Reading a Minibinder Interface on Ribonuclease P Protein Component 2

The target is ribonuclease P protein component 2 from Candidatus Micrarchaeota, possibly just one domain of it. The binding site is a largely helical surface and its adjoining loop.

Target sequence: MIPTMREKRRYIHFKLECNRRLSETEAKDELYNAILSFLGELGFSKANPRLVEFNDNSGILMCCNPEVQRVKAALALVDKIKGENGCIRVLKVSGMIGKLQ

Starting binder, 72 residues: SKEEEIDKLILEIVEKAKTDKQREAAKKTIKAILKTLSSPEEQIEYLRKLLNTDPKDFAKFFKEFIEEFANQ

Modelled complex:
């Protein structure tokens, strides 16, 4: 029997504000590096961030619920994207991945 | 916890900025506070001072902070 994880997930809806359109791979690198830089290795592991959707510089980042505020703070401090001025705007946080209209 | 308070202050300060210049100054100052001061208590003290500062004066705050702590 495989142990199951019961830690609640949160979904951070975000937009990259910058002069260029990023691929999913580029966005993942920028997001993960920003989170790792602020939280450190242990904090990154606790937050376990995962980019679950990305299109047109907007996306959804999943992370462990207790670490949501830490992740939001890390994103809020971003001032460069791919070496150019930019920022990451958090639009909302939800407990479900579903579309919010 | 002190970590939670620091994160909360960061979010509040950045949200308070209304222009790109104010936001840039806010982020720069927050980073300087966190890098320069090793004590969470001191970090919180200065983040609270920054939060209580008019956003148009964030750049002045940064300059004064650097002058106080970097002219050693």
């Amino acid at each position: 029997m495989i142990p199951t994880m019961r830690e609640k997930r949160r979904y951070i809806h975000f937009k990259l504000e910058c002069n260029r359109r990023l691929s999913e791979t580029e966005a993942k690198d920028e997001l993960y590096n920003a989170i790792l830089s602020f939280l450190g290795e242990l904090g990154f592991s606790k937050a376990n961030p995962r980019l679950v959707e990305f299109n047109d510089n907007s996306g959804i980042l999943m992370c462990c619920n207790p670490e949501v505020q830490r992740v939001k703070a890390a994103l809020a401090l971003v001032d460069k994207i791919k070496g150019e001025n930019g920022c990451i705007r958090v639009l909302k946080v939800s407990g479900m991945i579903g579309k919010l209209q | 916890s002190k970590e939670e308070e620091i994160d909360k202050l960061i979010l509040e300060i950045v949200e308070k900025a209304k222009t790109d210049k104010q936001r840039e100054a806010a982020k720069k100052t927050i980073k300087a506070i966190l890098k320069t001061l090793s004590s969470p208590e001191e970090q919180i003290e200065y983040l609270r001072k920054l939060l209580n500062t008019d956003p148009k004066d964030f750049a002045k705050f940064f300059k004064e902070f650097i002058e106080e702590f970097a002219n050693q």

At the outset, the binder's first helix lies against target Phe38, Gln69, Arg70, Lys72, Ala73 and Leu77, while its second meets target Leu77, Val78 and Asp79. Every structure and every effect on binding here is computed by a model, and none is measured. Each mutant is built from the baseline, the best design so far, and compared with it. All mutations are in the binder.

1. Problem: How does Glu4Ala + Ile10Leu + Leu11Phe + Lys31Gln compare with the starting design? Solution: It scores far below, and is dropped. The model cannot place it reliably, so only the old contacts guide us. Binder Ile10 and Leu11 flank target Ala73, where altered shapes may fit poorly. Binder Lys31 forms a salt bridge with target Asp79, which neutral glutamine cannot do. Any of the mutations could be responsible.

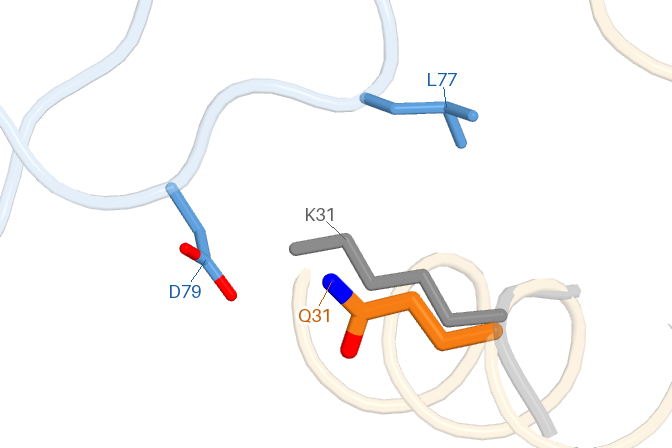
Lys31Gln overlaid on the earlier pose near target Leu77 and Asp79, with the old side chain gray, the new one orange and target residues blue. Here and below, any dashes link polar atoms that lie close in one sampled model; the description keeps to bonds found in a majority of the models.

2. Problem: What follows from Glu4Asn + Asp7Met in the first helix? Solution: The score is essentially unchanged, and the baseline stays. Binder Asn4 only grazes target Gln69, where Glu4 made a backbone hydrogen bond. Met7 gives up the salt bridge to target Arg70 but reaches target Phe38, which binder Ile10 stops touching. New nonpolar packing may offset these losses.

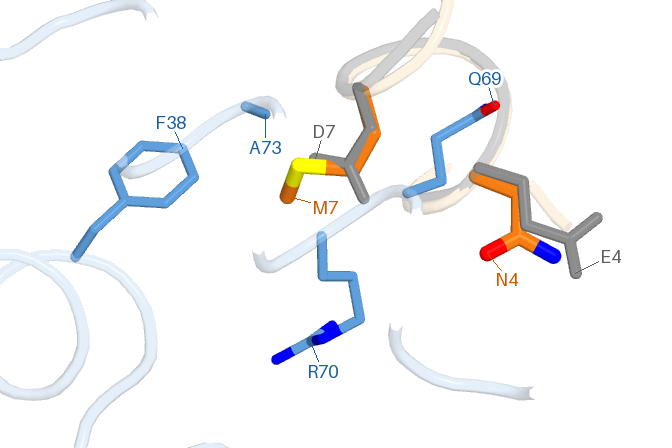
Asp7Met and Glu4Asn beside target Phe38, Gln69, Arg70 and Ala73.

3. Problem: What about Lys28Gln + Phe62Lys, in the second and fourth helices? Solution: This mutant is predicted to bind more tightly and becomes the baseline. Binder Gln28 merely brushes target Asp79, and position 62 has no consistent target contact before or after. The contacts do not explain the gain.

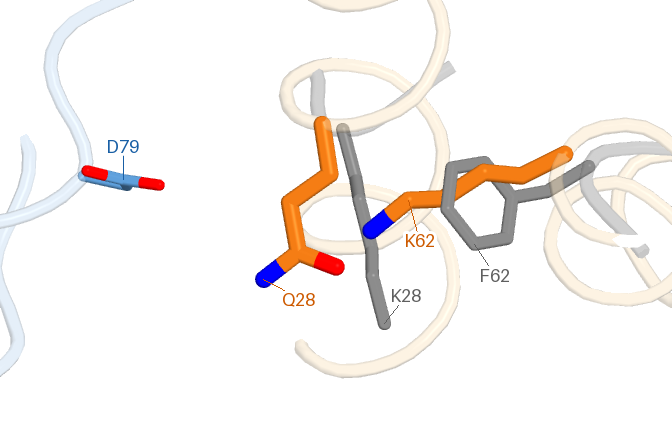
Lys28Gln and Phe62Lys, with target Asp79.

4. Problem: Does Asp7Gly + Ile10Leu + Leu11Thr + Lys27Arg help or hurt? Solution: It is expected to hurt badly and is discarded. No dependable pose emerges. In the baseline, binder residues 7, 10 and 11 surround target Ala73, and Lys27 hydrogen-bonds to the backbone of target Val78. Glycine can loosen a helix and threonine offers less nonpolar surface, so a disrupted fit around Ala73 is plausible.

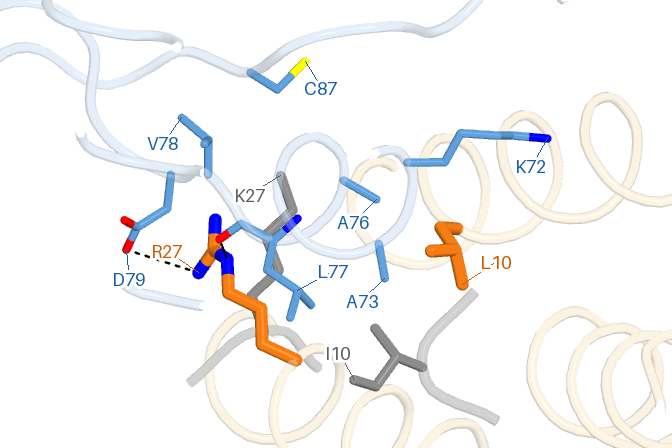
Lys27Arg and Ile10Leu near target Ala73, Leu77, Val78 and Asp79.

5. Problem: Where does Glu4Gln + Asp7His + Lys8Val + Ile30Tyr land? Solution: It is far inferior by the score, so the baseline holds. Its placement on the target is uncertain. Histidine cannot reproduce binder Asp7's salt bridge to target Arg70, and tyrosine is much bulkier than the Ile30 that rests on target Leu77. The new rings may crowd the interface, though neither is tested alone.

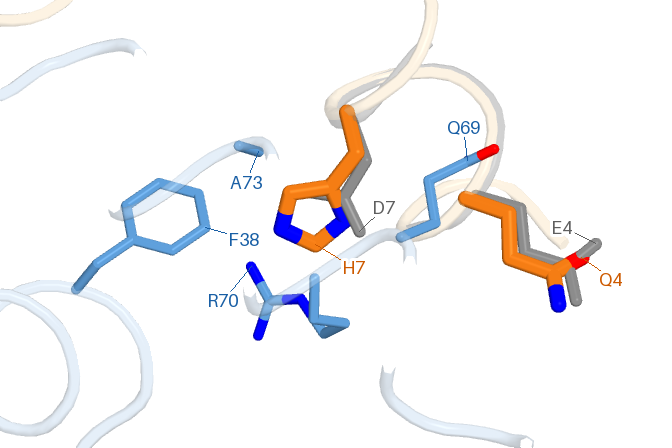
Asp7His and Glu4Gln overlaid on the earlier pose, with target Phe38, Gln69, Arg70 and Ala73.

6. Problem: What does the charge reversal Glu24Arg do in the second helix? Solution: It scores above the baseline and is carried forward. Binder Glu24 has no lasting contact, whereas Arg24 lightly touches target Asn85. The credit belongs to this single mutation, but so faint a contact explains little. Replacing a negative charge in the neighborhood of target Asp79 may contribute.

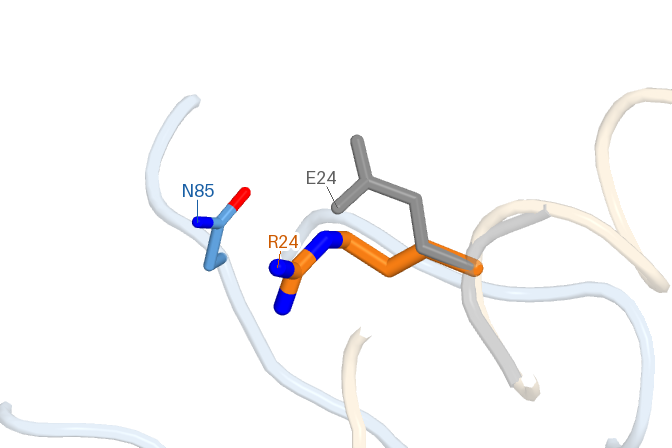
Glu24Arg beside target Asn85.

7. Problem: How does Asp7Ala + Leu11Ile + Ala17Gly + Ser38Gly fare? Solution: It is superior by the score, and all four mutations enter the baseline. Binder Ala7 still lies against target Gln69 and Arg70, without the salt bridge or the Ala73 contact. Ile11 keeps leucine's contacts with target Lys72 and Ala73, and both glycines sit in loops with no steady hold on the target. Binder Glu4 loses its hydrogen bond to target Gln69, and Lys27 loses one to the backbone of target Ala76. The helix may seat more comfortably, but the contacts show no clear source for the gain.

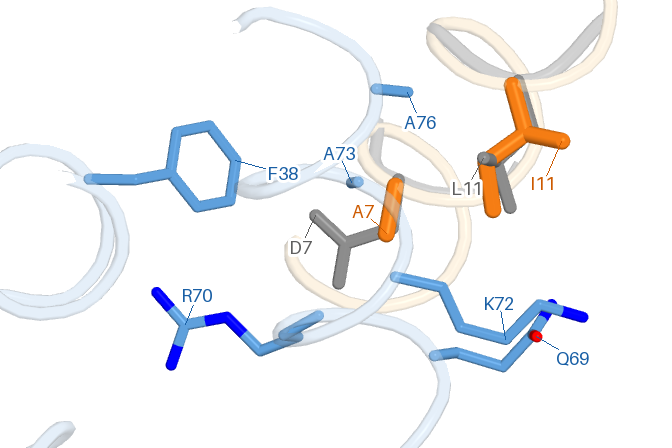
Asp7Ala and Leu11Ile near target Gln69, Arg70, Lys72 and Ala73.

8. Problem: What is the effect of Ala7Met + Ile11Val + Lys27Tyr + Lys31Tyr? Solution: Predicted binding is far weaker, and the mutant is set aside. The model finds no trustworthy arrangement. In the baseline, binder Lys27 and Lys31 hydrogen-bond to the backbone of target Val78 and Leu77, respectively, and Lys31 pairs with Asp79. Tyrosines lack their charge and flexibility, which probably matters, although the first helix changes too.

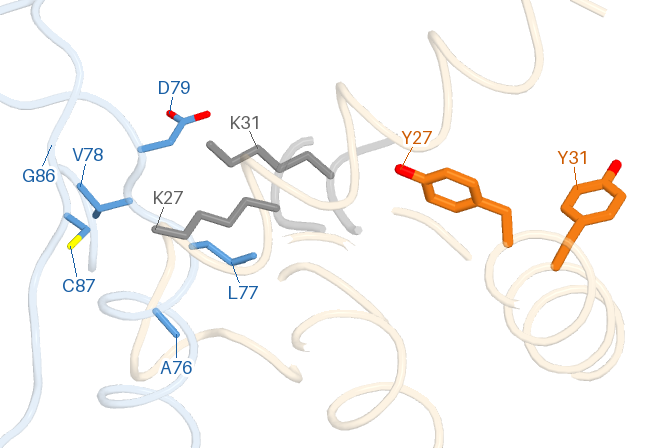
Lys27Tyr and Lys31Tyr overlaid on the earlier pose, with target Leu77, Val78 and Asp79.

9. Problem: Does Glu3Lys + Ile30Leu move the score? Solution: It scores about level with the baseline, which is retained. Binder Lys3 rests against target Arg70 as glutamate did, despite bringing like charges together. Leu30 preserves the contact with target Leu77. Solvent may soften the repulsion near the end of the helix.

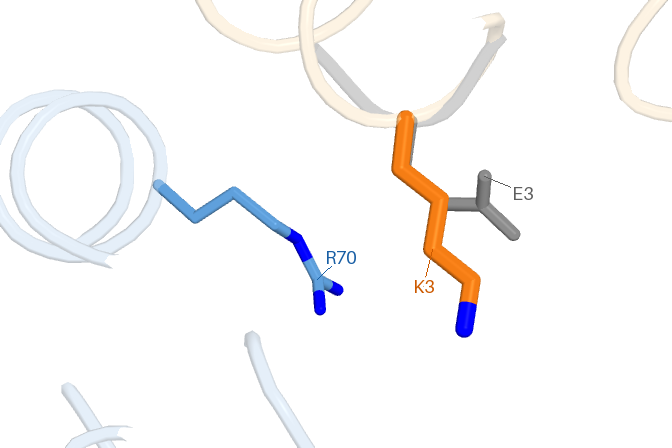
Glu3Lys beside target Arg70.

10. Problem: What happens with Arg24Met + Lys27Gln in the second helix? Solution: It is expected neither to help nor to hurt, and is not kept. Binder Met24 lies on target Asn85, as Arg24 does in the baseline. Gln27 keeps the hydrogen bond to target Val78's backbone and adds one to Ala76's. Binder Val14 and Arg23 also gain contact with target Ala76 and Cys87, respectively. Positive charge appears dispensable at both mutated positions when these contacts survive.

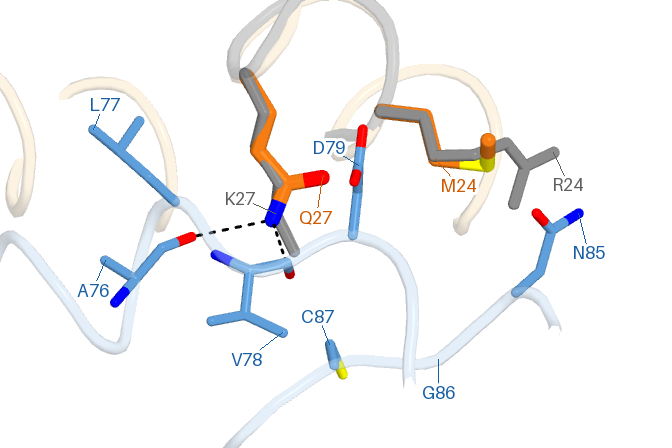
Lys27Gln and Arg24Met near target Ala76, Val78, Asp79 and Asn85.

11. Problem: How does Lys8Asn + Asp54Ser compare? Solution: The score hardly moves, leaving the baseline in place. Binder Asn8 hydrogen-bonds to target Gln69, which Lys8 only skims, while loop position 54 stays out of regular contact. An exposed hydrogen bond may bring little because it replaces bonds to water.

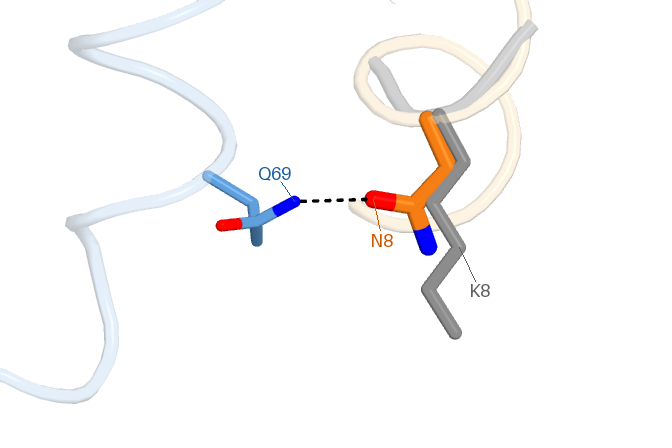
Lys8Asn beside target Gln69.

12. Problem: What comes of Ala7Met + Ile10Val + Arg24Asn + Gln28Arg? Solution: This mutant scores below the baseline and is dropped. Binder Met7 gains target Phe38 and Ala73 but leaves Gln69, and the shorter Val10 no longer reaches Phe38. Asn24 loses target Asn85 and, like Arg28, scarcely meets Asp79. Shortening residues 10 and 24 may be costly. However, mutant 2 also cedes Phe38 to Met7 without penalty, so that exchange is an incomplete explanation.

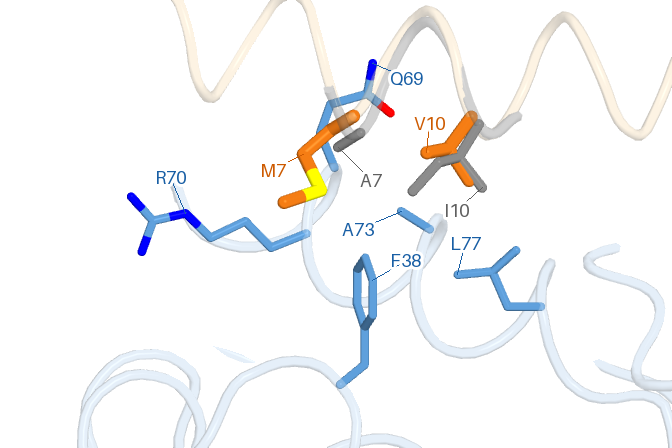
Ala7Met and Ile10Val near target Phe38, Gln69, Arg70, Ala73 and Leu77.

13. Problem: How does Ala7Leu + Ile10Val + Arg24Glu + Lys27Pro perform? Solution: It is predicted to bind more weakly and is not adopted. Target Phe38 again passes from binder residue 10 to residue 7. Pro27 cannot hydrogen-bond to target Val78 and may strain its helix, while Glu24 puts negative charge against target Asp79. Elsewhere, binder Val14 gains target Ala76, Glu3 leaves target Arg70, and Lys18 meets the like-charged target Arg89. Several of these changes could share the blame.

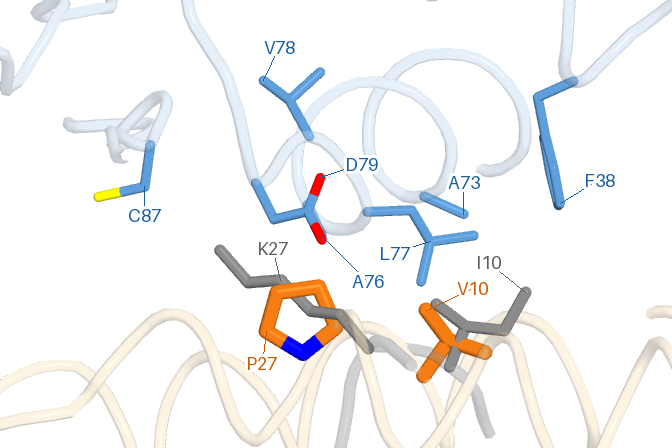
Lys27Pro and Ile10Val near target Phe38, Ala73, Leu77, Val78 and Asp79.

14. Problem: What does Glu4His + Ile30Gln change? Solution: Predicted binding is about the same, so the baseline continues. Binder His4 hydrogen-bonds to the backbone of target Pro66, which Glu4 hardly reaches. Gln30 still lies against target Leu77, suggesting that this position accepts a polar side chain of moderate size.

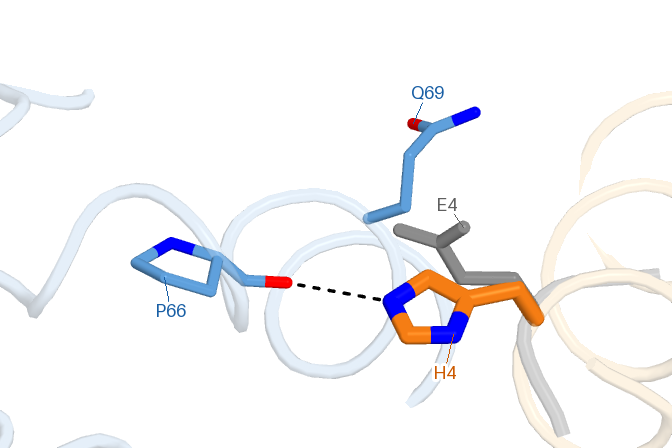
Glu4His near target Pro66 and Gln69.

15. Problem: What is the result of Ala32Leu in the second helix? Solution: It is comparable by the score and is not taken up. Neither alanine nor leucine engages the target consistently, so the added nonpolar surface apparently has nothing there to meet.

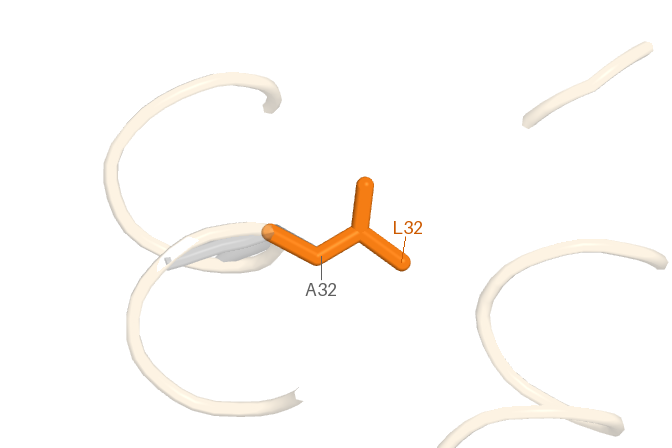
Ala32Leu, with no target residue near enough to draw.

16. Problem: How does Glu3Gly + Glu4Ser + Ile11Gln + Lys31Arg turn out? Solution: It scores far below the baseline and is discarded. The binder shifts on the target, and its residues 3, 4 and 11 all lose steady contact, including Ile11's packing on target Lys72 and Ala73. Arg31 still touches target Leu77 but makes neither the backbone hydrogen bond nor the Asp79 salt bridge. Keeping the charge does not preserve these interactions here, though the other mutations may drive the shift.

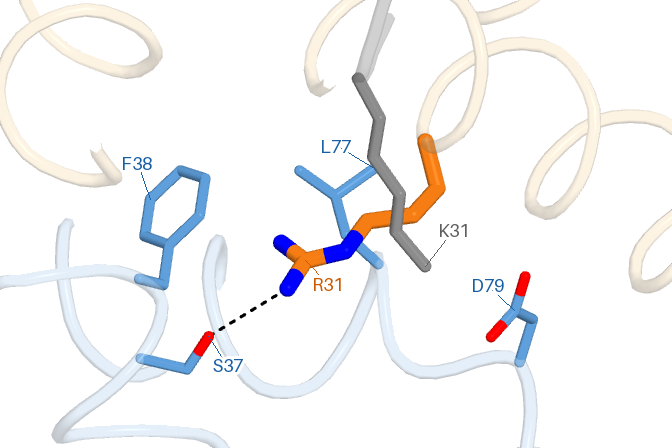
Lys31Arg near target Phe38, Leu77 and Asp79.

17. Problem: What does Glu3Tyr + Ile10Glu + Arg24Lys + Lys31Ser do? Solution: It is expected to hurt severely, and the baseline stands. No reliable pose is found. Binder Glu10 would put a charge against nonpolar target Phe38, Ala73 and Leu77, and Ser31 is short and uncharged, a poor substitute for lysine's link to target Asp79. Both are likely liabilities, but their effects cannot be separated.

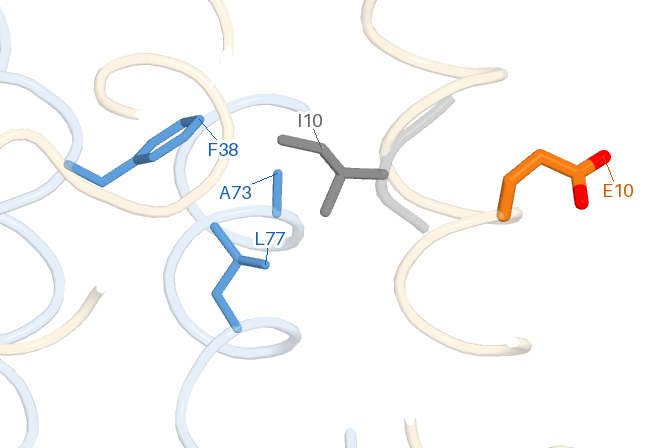
Ile10Glu overlaid on the earlier pose, with target Phe38, Ala73 and Leu77.

The best design overall is mutant 7, carrying Asp7Ala + Leu11Ile + Ala17Gly + Glu24Arg + Lys28Gln + Ser38Gly + Phe62Lys. It scores far above the start, and its interface is predicted with confidence.

Final sequence: SKEEEIAKLIIEIVEKGKTDKQRRAAKQTIKAILKTLGSPEEQIEYLRKLLNTDPKDFAKFKKEFIEEFANQ

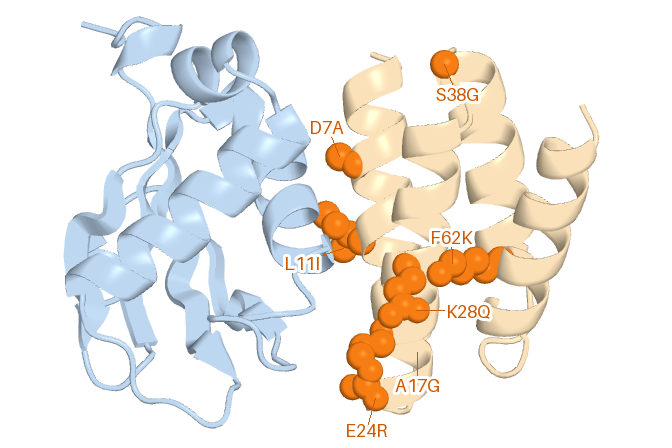
The final complex, with the target pale blue, the binder pale orange and side chains that differ from the start as orange spheres.

The predictions favor a nonpolar center: binder Ile10 against target Phe38, Ala73 and Leu77, with isoleucine or leucine at 11 against target Lys72 and Ala73. Beside it, they favor Lys31, which bonds to target Leu77's backbone and pairs with Asp79. Every mutant that replaces Ile10 or Lys31 scores lower, although all carry other mutations as well.

Binder position 27 appears to want a flexible hydrogen-bond donor for target Val78's backbone, either lysine or glutamine. At 24, arginine is favored over glutamate, and methionine also serves against target Asn85. Alanine suffices at 7, while isoleucine, leucine and glutamine are all tolerated at 30. Extra hydrogen bonds from positions 4 and 8 bring no evident gain. The predictions suggest avoiding charge or altered shape at 10, polar side chains at 11, tyrosine at 27 or 30, glycine or proline in the contacting helices, and the loss of Lys31.